# Shaping a nanobody against a YCII-related domain

The surface this binder covers has two parts: a helical face rich in aromatic side chains, and a neighbouring stretch of beta strand that carries acidic ones. The target is a YCII-related domain-containing protein from Gammaproteobacteria, possibly just one domain of it, and the binder is a 125-residue nanobody. Plausible as they may seem, all structures and binding effects here are predictions, not measurements.

Target sequence: MKYMLLIYNNPEQQPAYGTPEFETMMAGFFAANEKMKSDGVLVDGESLKEPQTATSVRIKAGKTETMDGPFAETREYLGGYYVVDVPDEESAIKYAEMIPSATFGTIEVRAMMDYNPAG

Starting nanobody: QVQLVESGGGSVQAGGSLRLSCAASGQTSRVDAYGWFRQAPGKEREGVAALKTLNGRTYYADSVKGRFTVSLDNAKNTVYLQMNSLKPEDTALYYCAAVDFVFGDSLEPEVYSYWGQGTQVTVSA

In silico complex, binder last:
């Protein structure tokens, strides 16, 4: 069963570049990535650019509207994701706990839809 | 530990093509991304193209989109950069790079751990 691990970063909590805390965070990301790969559960993953670079788009009364920035205004911003293929949500949560953003932000664990055509 | 050796550089007239190769050896199974970078005299090293190994996704600098293609031959552990429609502005020393985990933008040189020695590309008007 596939789960998306949505990585939300809190810029006020994240360790600063050049600090020992930053190096520990990086080692944690490396370790989580290695564990998911060696366990054969890692399906996909990407990092996103900073939320200030985002553009939000909607169509209203047939007209395209765009806005600078992310749609949601929160203290924690989407910074990336993993997709893991694991037996259950409990297993997905164990991998999420390994990602440093679980300490400095939040990991949202959500099951992915399996869109099989009628059969 | 990953070792990278570039080849395929040379001189070509504007409008021409070149194909760069980067042979990777060592612990290549752990590589998360390969990247191509370039540095012209008096300029900062800049990202050209990158490839994520998990799913084969590719990334390009705006200045090379539609002209350059990055690819990976897993059997040979060799990364290629096909450069078409070359311009004098593409003249630079081209580097291959690799990293075990990309934290940040895959076109930023700071996220890469292993580097080749570079191969020169010269495009004459």

Numbering is sequential along each chain and follows no antibody scheme. At the start, the binder's CDR2 loop faces the target's acidic D44 and E46, while CDR3 lies against target F29, F30 and nearby residues. Each step makes several substitutions in the best design so far and is compared with it.

## 1. Positions 54, 100, 101 and 113

Introducing L54->H, D100->N, F101->L and S113->N increases the binder's predicted affinity, and all four carry forward.

In CDR2, L54 only packed against the target, whereas H54 hydrogen-bonds to target D44, plausibly a better match for a carboxylate. In CDR3, N100 trades packing on target F30 for a backbone hydrogen bond to N33. L101 keeps target F29 and N33 and adds F30, which the previously idle position 113 also reaches.

The pose shifts too: binder D32 gains a hydrogen bond to target N33 and a salt bridge with K37, while binder F103 leaves target F22 and M26. No single substitution can claim the credit.

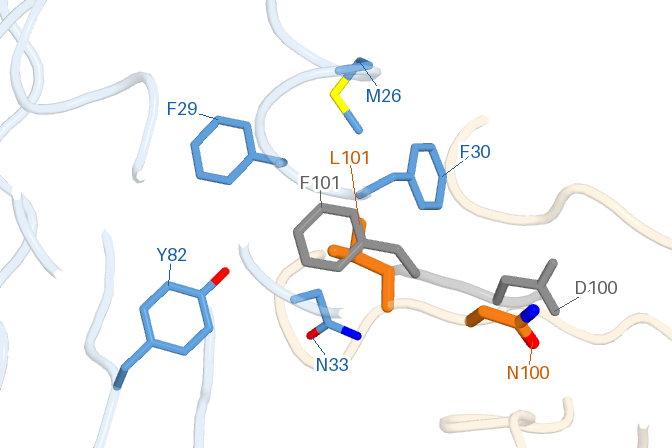
Binder F101->L and D100->N near target F29, F30 and N33, with old side chains gray, new ones orange and target residues blue. Here and below, any dashes link polar atoms that lie close in one sampled model; the text follows the consensus of the predictions, so the two can differ.

## 2. Positions 54, 59, 103 and 110

Consider H54->G, Y59->A, F103->L and E110->H, which together worsen predicted binding and are dropped.

The variant cannot be placed reliably, so we reason from the old contacts. Glycine and alanine cannot make the side-chain hydrogen bonds of H54 and Y59 to target D44 and E46, a likely cost. Also altered are F103, nestled among target I7, F29 and Y82, and E110, which rested on target Y17.

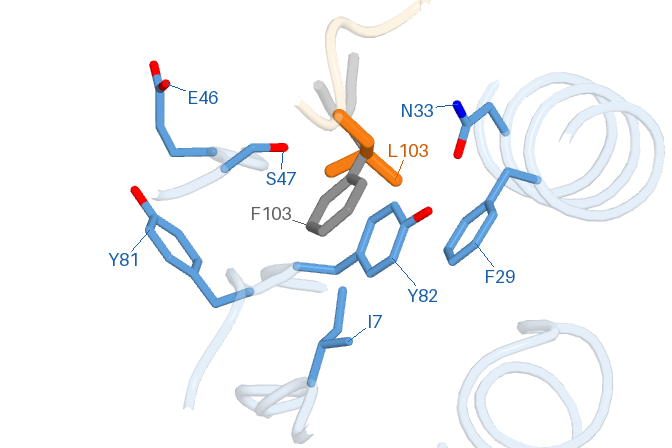
Binder F103->L among target I7, F29, E46 and Y82.

## 3. Positions 59, 101 and 104

The mutant with Y59->D, L101->I and G104->S looks like a large step backward in predicted binding and is set aside.

No dependable pose emerges. Aspartate replaces the hydrogen-bond donor to target E46 with a like charge, suggesting repulsion. Isoleucine branches closer to the backbone than leucine and may fit target F29 and F30 differently. G104 bonded to target S47 through its backbone, which serine could also do.

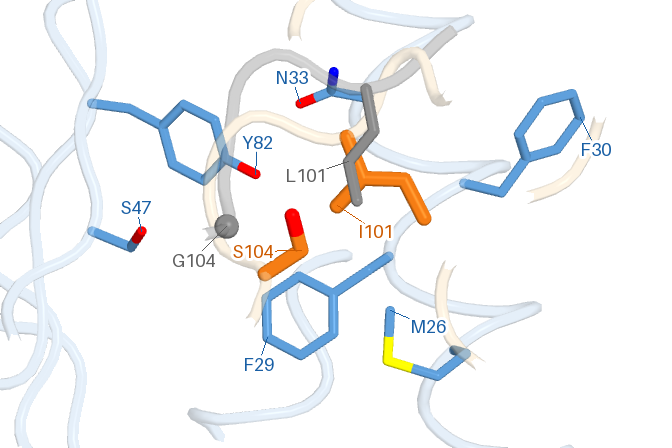
Binder L101->I and G104->S near target F29, F30 and S47.

## 4. Positions 54 and 103

With H54->I and F103->R in place, predicted binding falls steeply, and neither is kept.

Isoleucine cannot hydrogen-bond to target D44 as H54 did. Arginine brings a charge to the largely nonpolar pocket of target I7, F29 and Y82, where shedding water would be costly. Both explanations are inferences, since the variant's placement is uncertain.

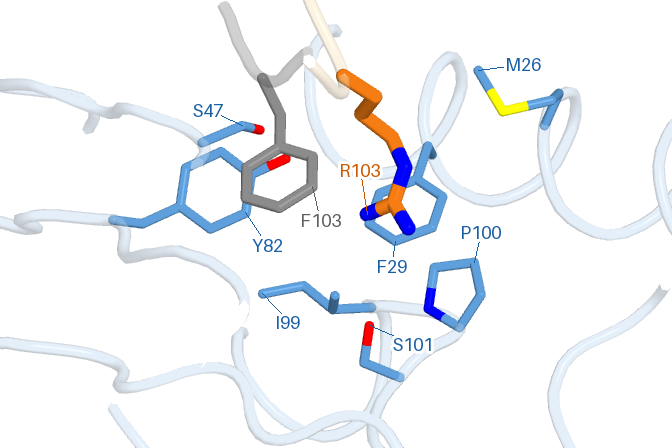
Binder F103->R, laid onto the earlier design's pose, near target M26, F29, S47 and Y82.

## 5. Positions 101 and 111

The variant carrying L101->Y and V111->I is predicted to bind far less tightly than the best design so far, which stands.

Binder V111 only grazed target F30, whereas L101 packed against F29, F30 and N33. That makes tyrosine the likelier culprit, perhaps through its hydroxyl or its fit in the shifted pose. Without a trustworthy structure we cannot tell.

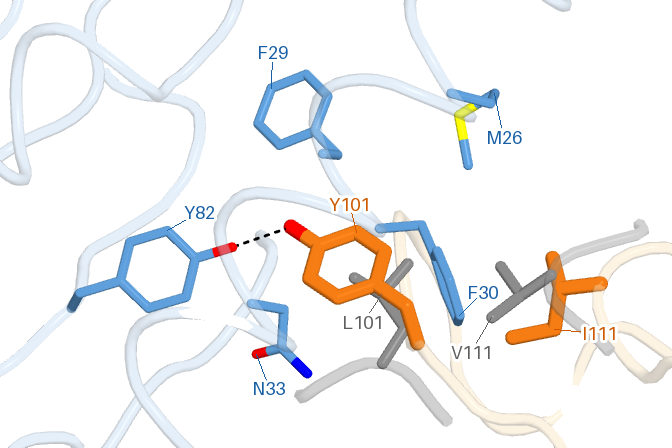
Binder L101->Y and V111->I near target M26, F29 and F30.

## 6. Positions 30, 100 and 103

Swapped into the best design so far, R30->S, N100->D and F103->I severely impair predicted binding and are discarded.

In CDR1, serine gives up the salt bridge from R30 to target E34. Aspartate restores a negative charge where N100's backbone bonded to target N33, and isoleucine replaces the ring beside target F29 and Y82. No reliable pose remains to show which matters.

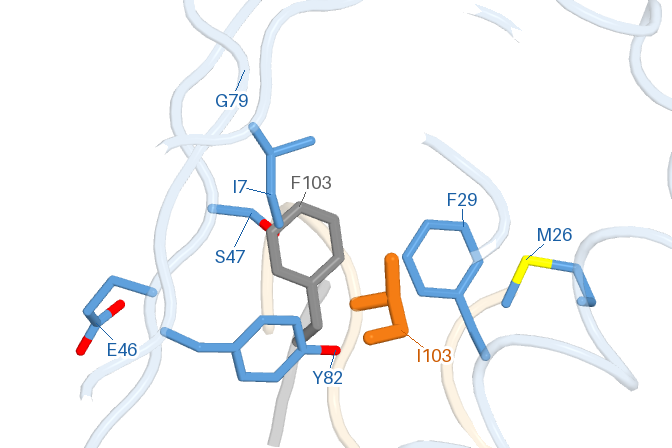
Binder F103->I, overlaid on the earlier design's pose, with target I7, F29 and Y82.

## 7. Positions 32, 54 and 59

Introducing D32->N, H54->Q and Y59->R greatly decreases predicted affinity, so none is retained.

Neutral asparagine cannot keep D32's salt bridge with target K37. Glutamine and arginine could in principle bond to target D44 and E46, but they lack the rings with which H54 and Y59 packed there. The binding mode becomes uncertain, hinting that polarity alone is insufficient.

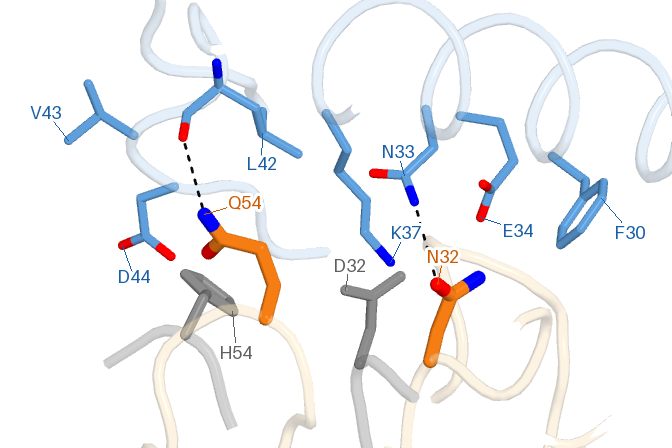
Binder H54->Q and D32->N beside target N33, K37 and D44.

## 8. Positions 32 and 57

Consider D32->Q and R57->M, a pair that makes computed binding much worse and is left behind.

Each removes a charge. Binder D32 paired with target K37, and binder R57 with target D44 and E46. Losing salt bridges on both helix and strand could explain why the variant finds no convincing pose.

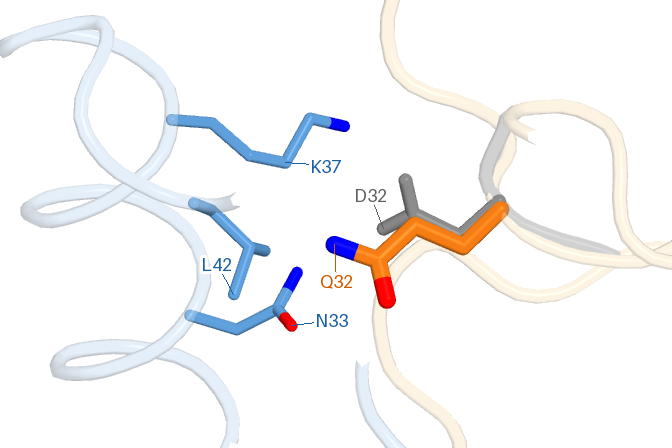
Binder D32->Q, placed on the earlier design's pose, with target N33, K37 and L42.

## 9. Positions 30, 55, 102 and 103

The R30->S, N55->R, V102->F and F103->I mutant looks like a major setback for predicted binding and goes no further.

The substitutions at 30 and 103 repeat those of step 6. Arginine is much longer than N55, which hydrogen-bonded to target D44, and phenylalanine may crowd the space V102 filled among target N33, L42 and G45. The modelled complex is too uncertain to confirm either concern.

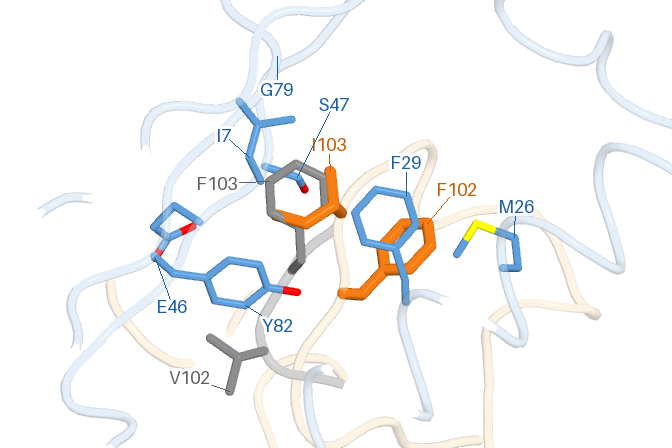
Binder F103->I and V102->F with target F29, E46 and Y82.

## 10. Positions 30, 55, 101 and 102

With R30->L, N55->E, L101->I and V102->L in place, predicted binding drops sharply, and the set is rejected.

Leucine at 30 cannot pair with target E34, and glutamate at 55 probably repels target D44. The other two substitutions stay hydrophobic but reshape the side chains against target F29, F30 and L42. With no credible pose, their share is unknown.

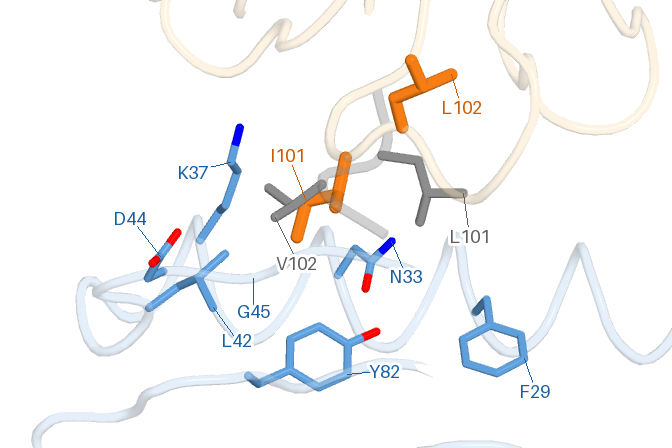
Binder L101->I and V102->L near target F29, N33, L42 and G45.

## 11. Positions 30 and 104

The variant with R30->S and G104->F is predicted to bind more tightly than the best design so far and takes its place.

Binder S30 loses the salt bridge with target E34 but keeps the backbone hydrogen bond to K37, so that bridge appears dispensable. F104 likewise keeps its backbone bond to target S47, though its ring makes no steady contact. The gain may be indirect: binder V102 now packs against target Y82, and binder F103 against target G79.

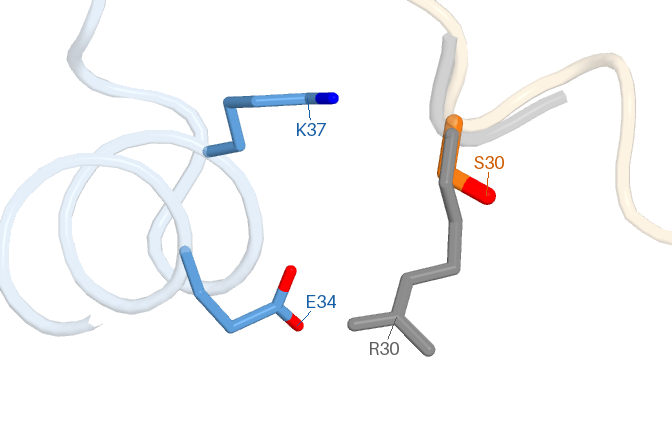
Binder R30->S beside target E34 and K37.

## 12. Positions 59, 105 and 110

Swapped in together, Y59->I, D105->S and E110->S strongly impair predicted binding and are not adopted.

Here the losses are visible. I59 lets go of target E46, S110 lets go of target Y17, and S105 merely brushes target S47, to which D105's backbone was bonded. Binder V102 also leaves target Y82. Binder F104 gains packing on target M26 and F29, apparently too little to compensate.

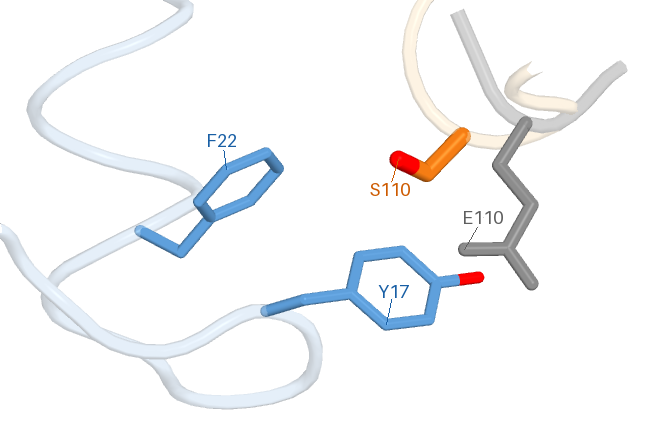
Binder E110->S near target Y17 and F22.

## 13. Positions 99, 102 and 103

Introducing V99->L, V102->I and F103->I increases predicted affinity, giving a new best design so far.

L99 stays against target F30. I102 keeps its backbone bond to target N33 and extends its packing to D44. I103 gives up target I7, S47, G79 and G80 but holds F29, E46 and Y82 and adds G45. Meanwhile binder F104 settles against target M26 and F29, perhaps helped by its smaller neighbour.

F103->I also appeared in the unfavourable steps 6 and 9. A substitution cannot be judged apart from its companions and background.

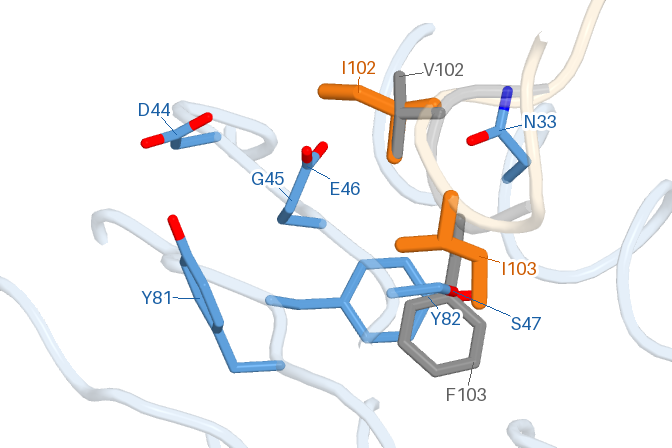
Binder F103->I and V102->I against target N33, G45, E46 and Y82.

## 14. Positions 32, 59 and 103

Consider D32->Q, Y59->R and I103->K, which badly worsen predicted binding and are abandoned.

The binder again forfeits its salt bridge with target K37 and its tyrosine against target E46. Lysine, like arginine earlier, puts a charge beside target F29 and Y82, and nearby E46 seemingly offers no rescue. The pose is unresolved, so these remain suspicions.

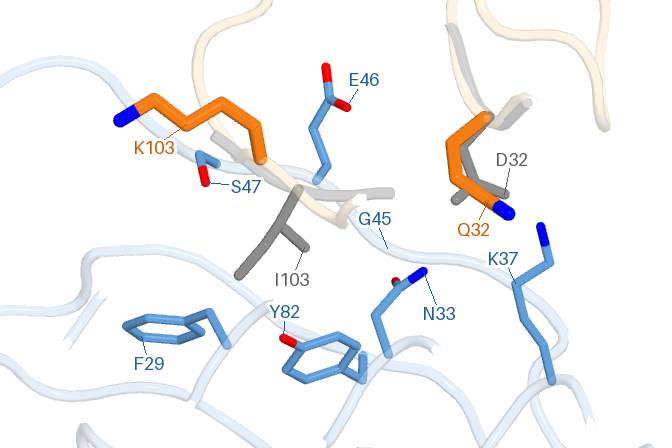
Binder I103->K and D32->Q, set on the earlier design's pose, with target F29, K37, E46 and Y82.

## 15. Positions 29, 52, 99 and 113

The S29->G, K52->D, L99->F and N113->E mutant looks far weaker in the predictions and is passed over.

No firm placement is found. The chief suspect is the charge reversal at binder K52, which formed a salt bridge with target E46 and bonded to the backbone of target G45. Positions 99 and 113 bring bulk and charge beside target F30, while binder S29 scarcely reached target K37.

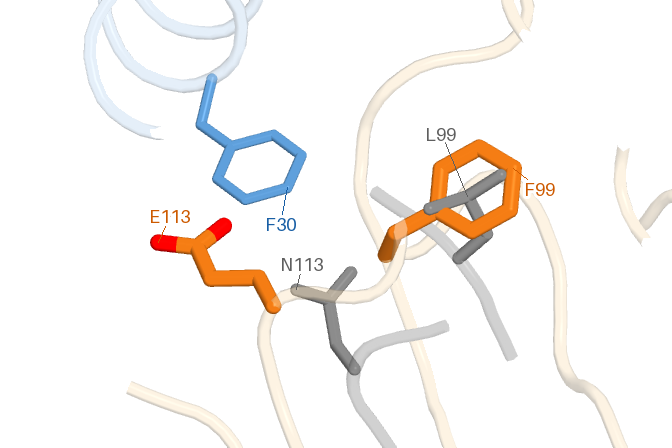
Binder N113->E and L99->F around target F30.

## 16. Positions 106 and 111

With S106->P and V111->I in place, predicted binding rises, and both carry forward.

Position 106 makes no lasting target contact before or after, and I111 packs on target M26 as valine did. Binder E110 gains a hydrogen bond to target Y17. Proline may stiffen CDR3 in a useful shape, though the contacts cannot establish that.

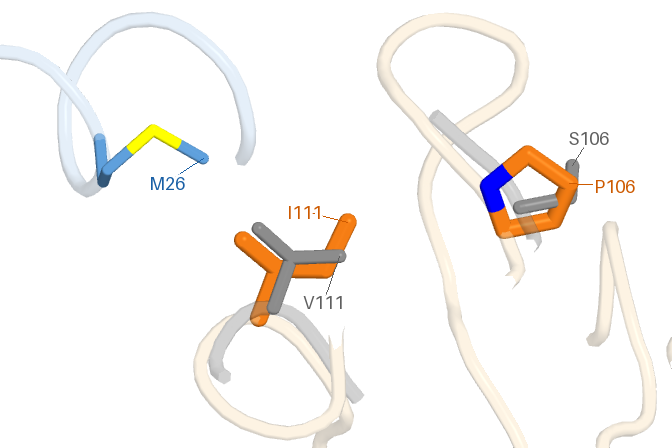
Binder V111->I and S106->P with target M26.

## 17. Positions 103, 104 and 111

The variant bearing I103->Y, F104->I and I111->M is predicted to bind much less tightly than the best design so far, which is retained.

Y103 reaches target I7 and hydrogen-bonds to the backbone of G79, and M111 adds target F22 to M26. I104 keeps its backbone bond to target S47 but loses the packing on M26 and F29. That loss may be decisive; a broader footprint elsewhere does not guarantee a better design.

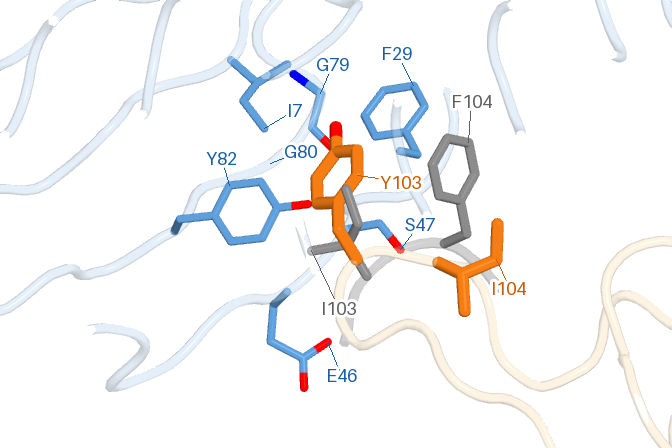
Binder I103->Y and F104->I with target I7, F29, S47, G79 and Y82.

## What this target wants from a binder

The overall best design comes from step 16 and accumulates the substitutions of steps 1, 11, 13 and 16. Its modelled interface is confident, and its predicted binding is far better than the starting nanobody's.

Final nanobody: QVQLVESGGGSVQAGGSLRLSCAASGQTSSVDAYGWFRQAPGKEREGVAALKTHNGRTYYADSVKGRFTVSLDNAKNTVYLQMNSLKPEDTALYYCAALNLIIFDPLEPEIYNYWGQGTQVTVSA

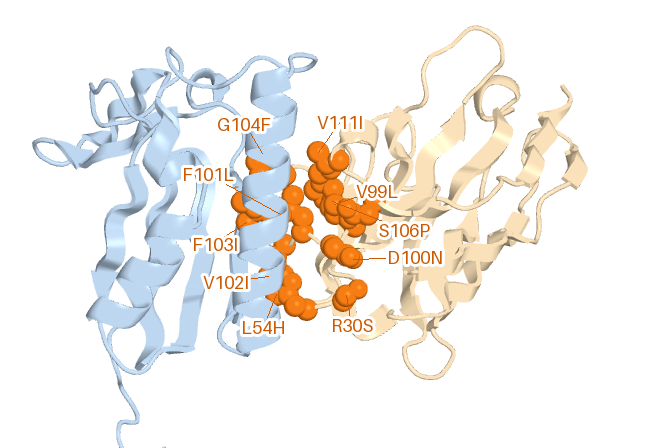
The final complex, with the target pale blue, the binder pale orange and side chains that differ from the start as orange spheres.

Against the target's M26, F29, F30 and Y82, the predictions favor a hydrophobic CDR3: leucine at 99 and 101, isoleucine at 102, 103 and 111, and phenylalanine at 104. Backbone hydrogen bonds tie binder 100 and 102 to target N33, and 104 to target S47. Binder N113 rests on target F30, and E110 bonds to target Y17.

On the acidic strand, they favor donors and positive charges in CDR2: H54 for target D44, and K52, R57 and Y59 for target E46. In CDR1, they favor negatively charged D32 opposite target K37, while a small serine suffices at 30.

They disfavor acids at binder 52, 55 or 59, a positive charge at 103, and replacing D32, H54, Y59 or L101. Because every step combines substitutions, these preferences describe patterns across variants, and no position has been tested alone.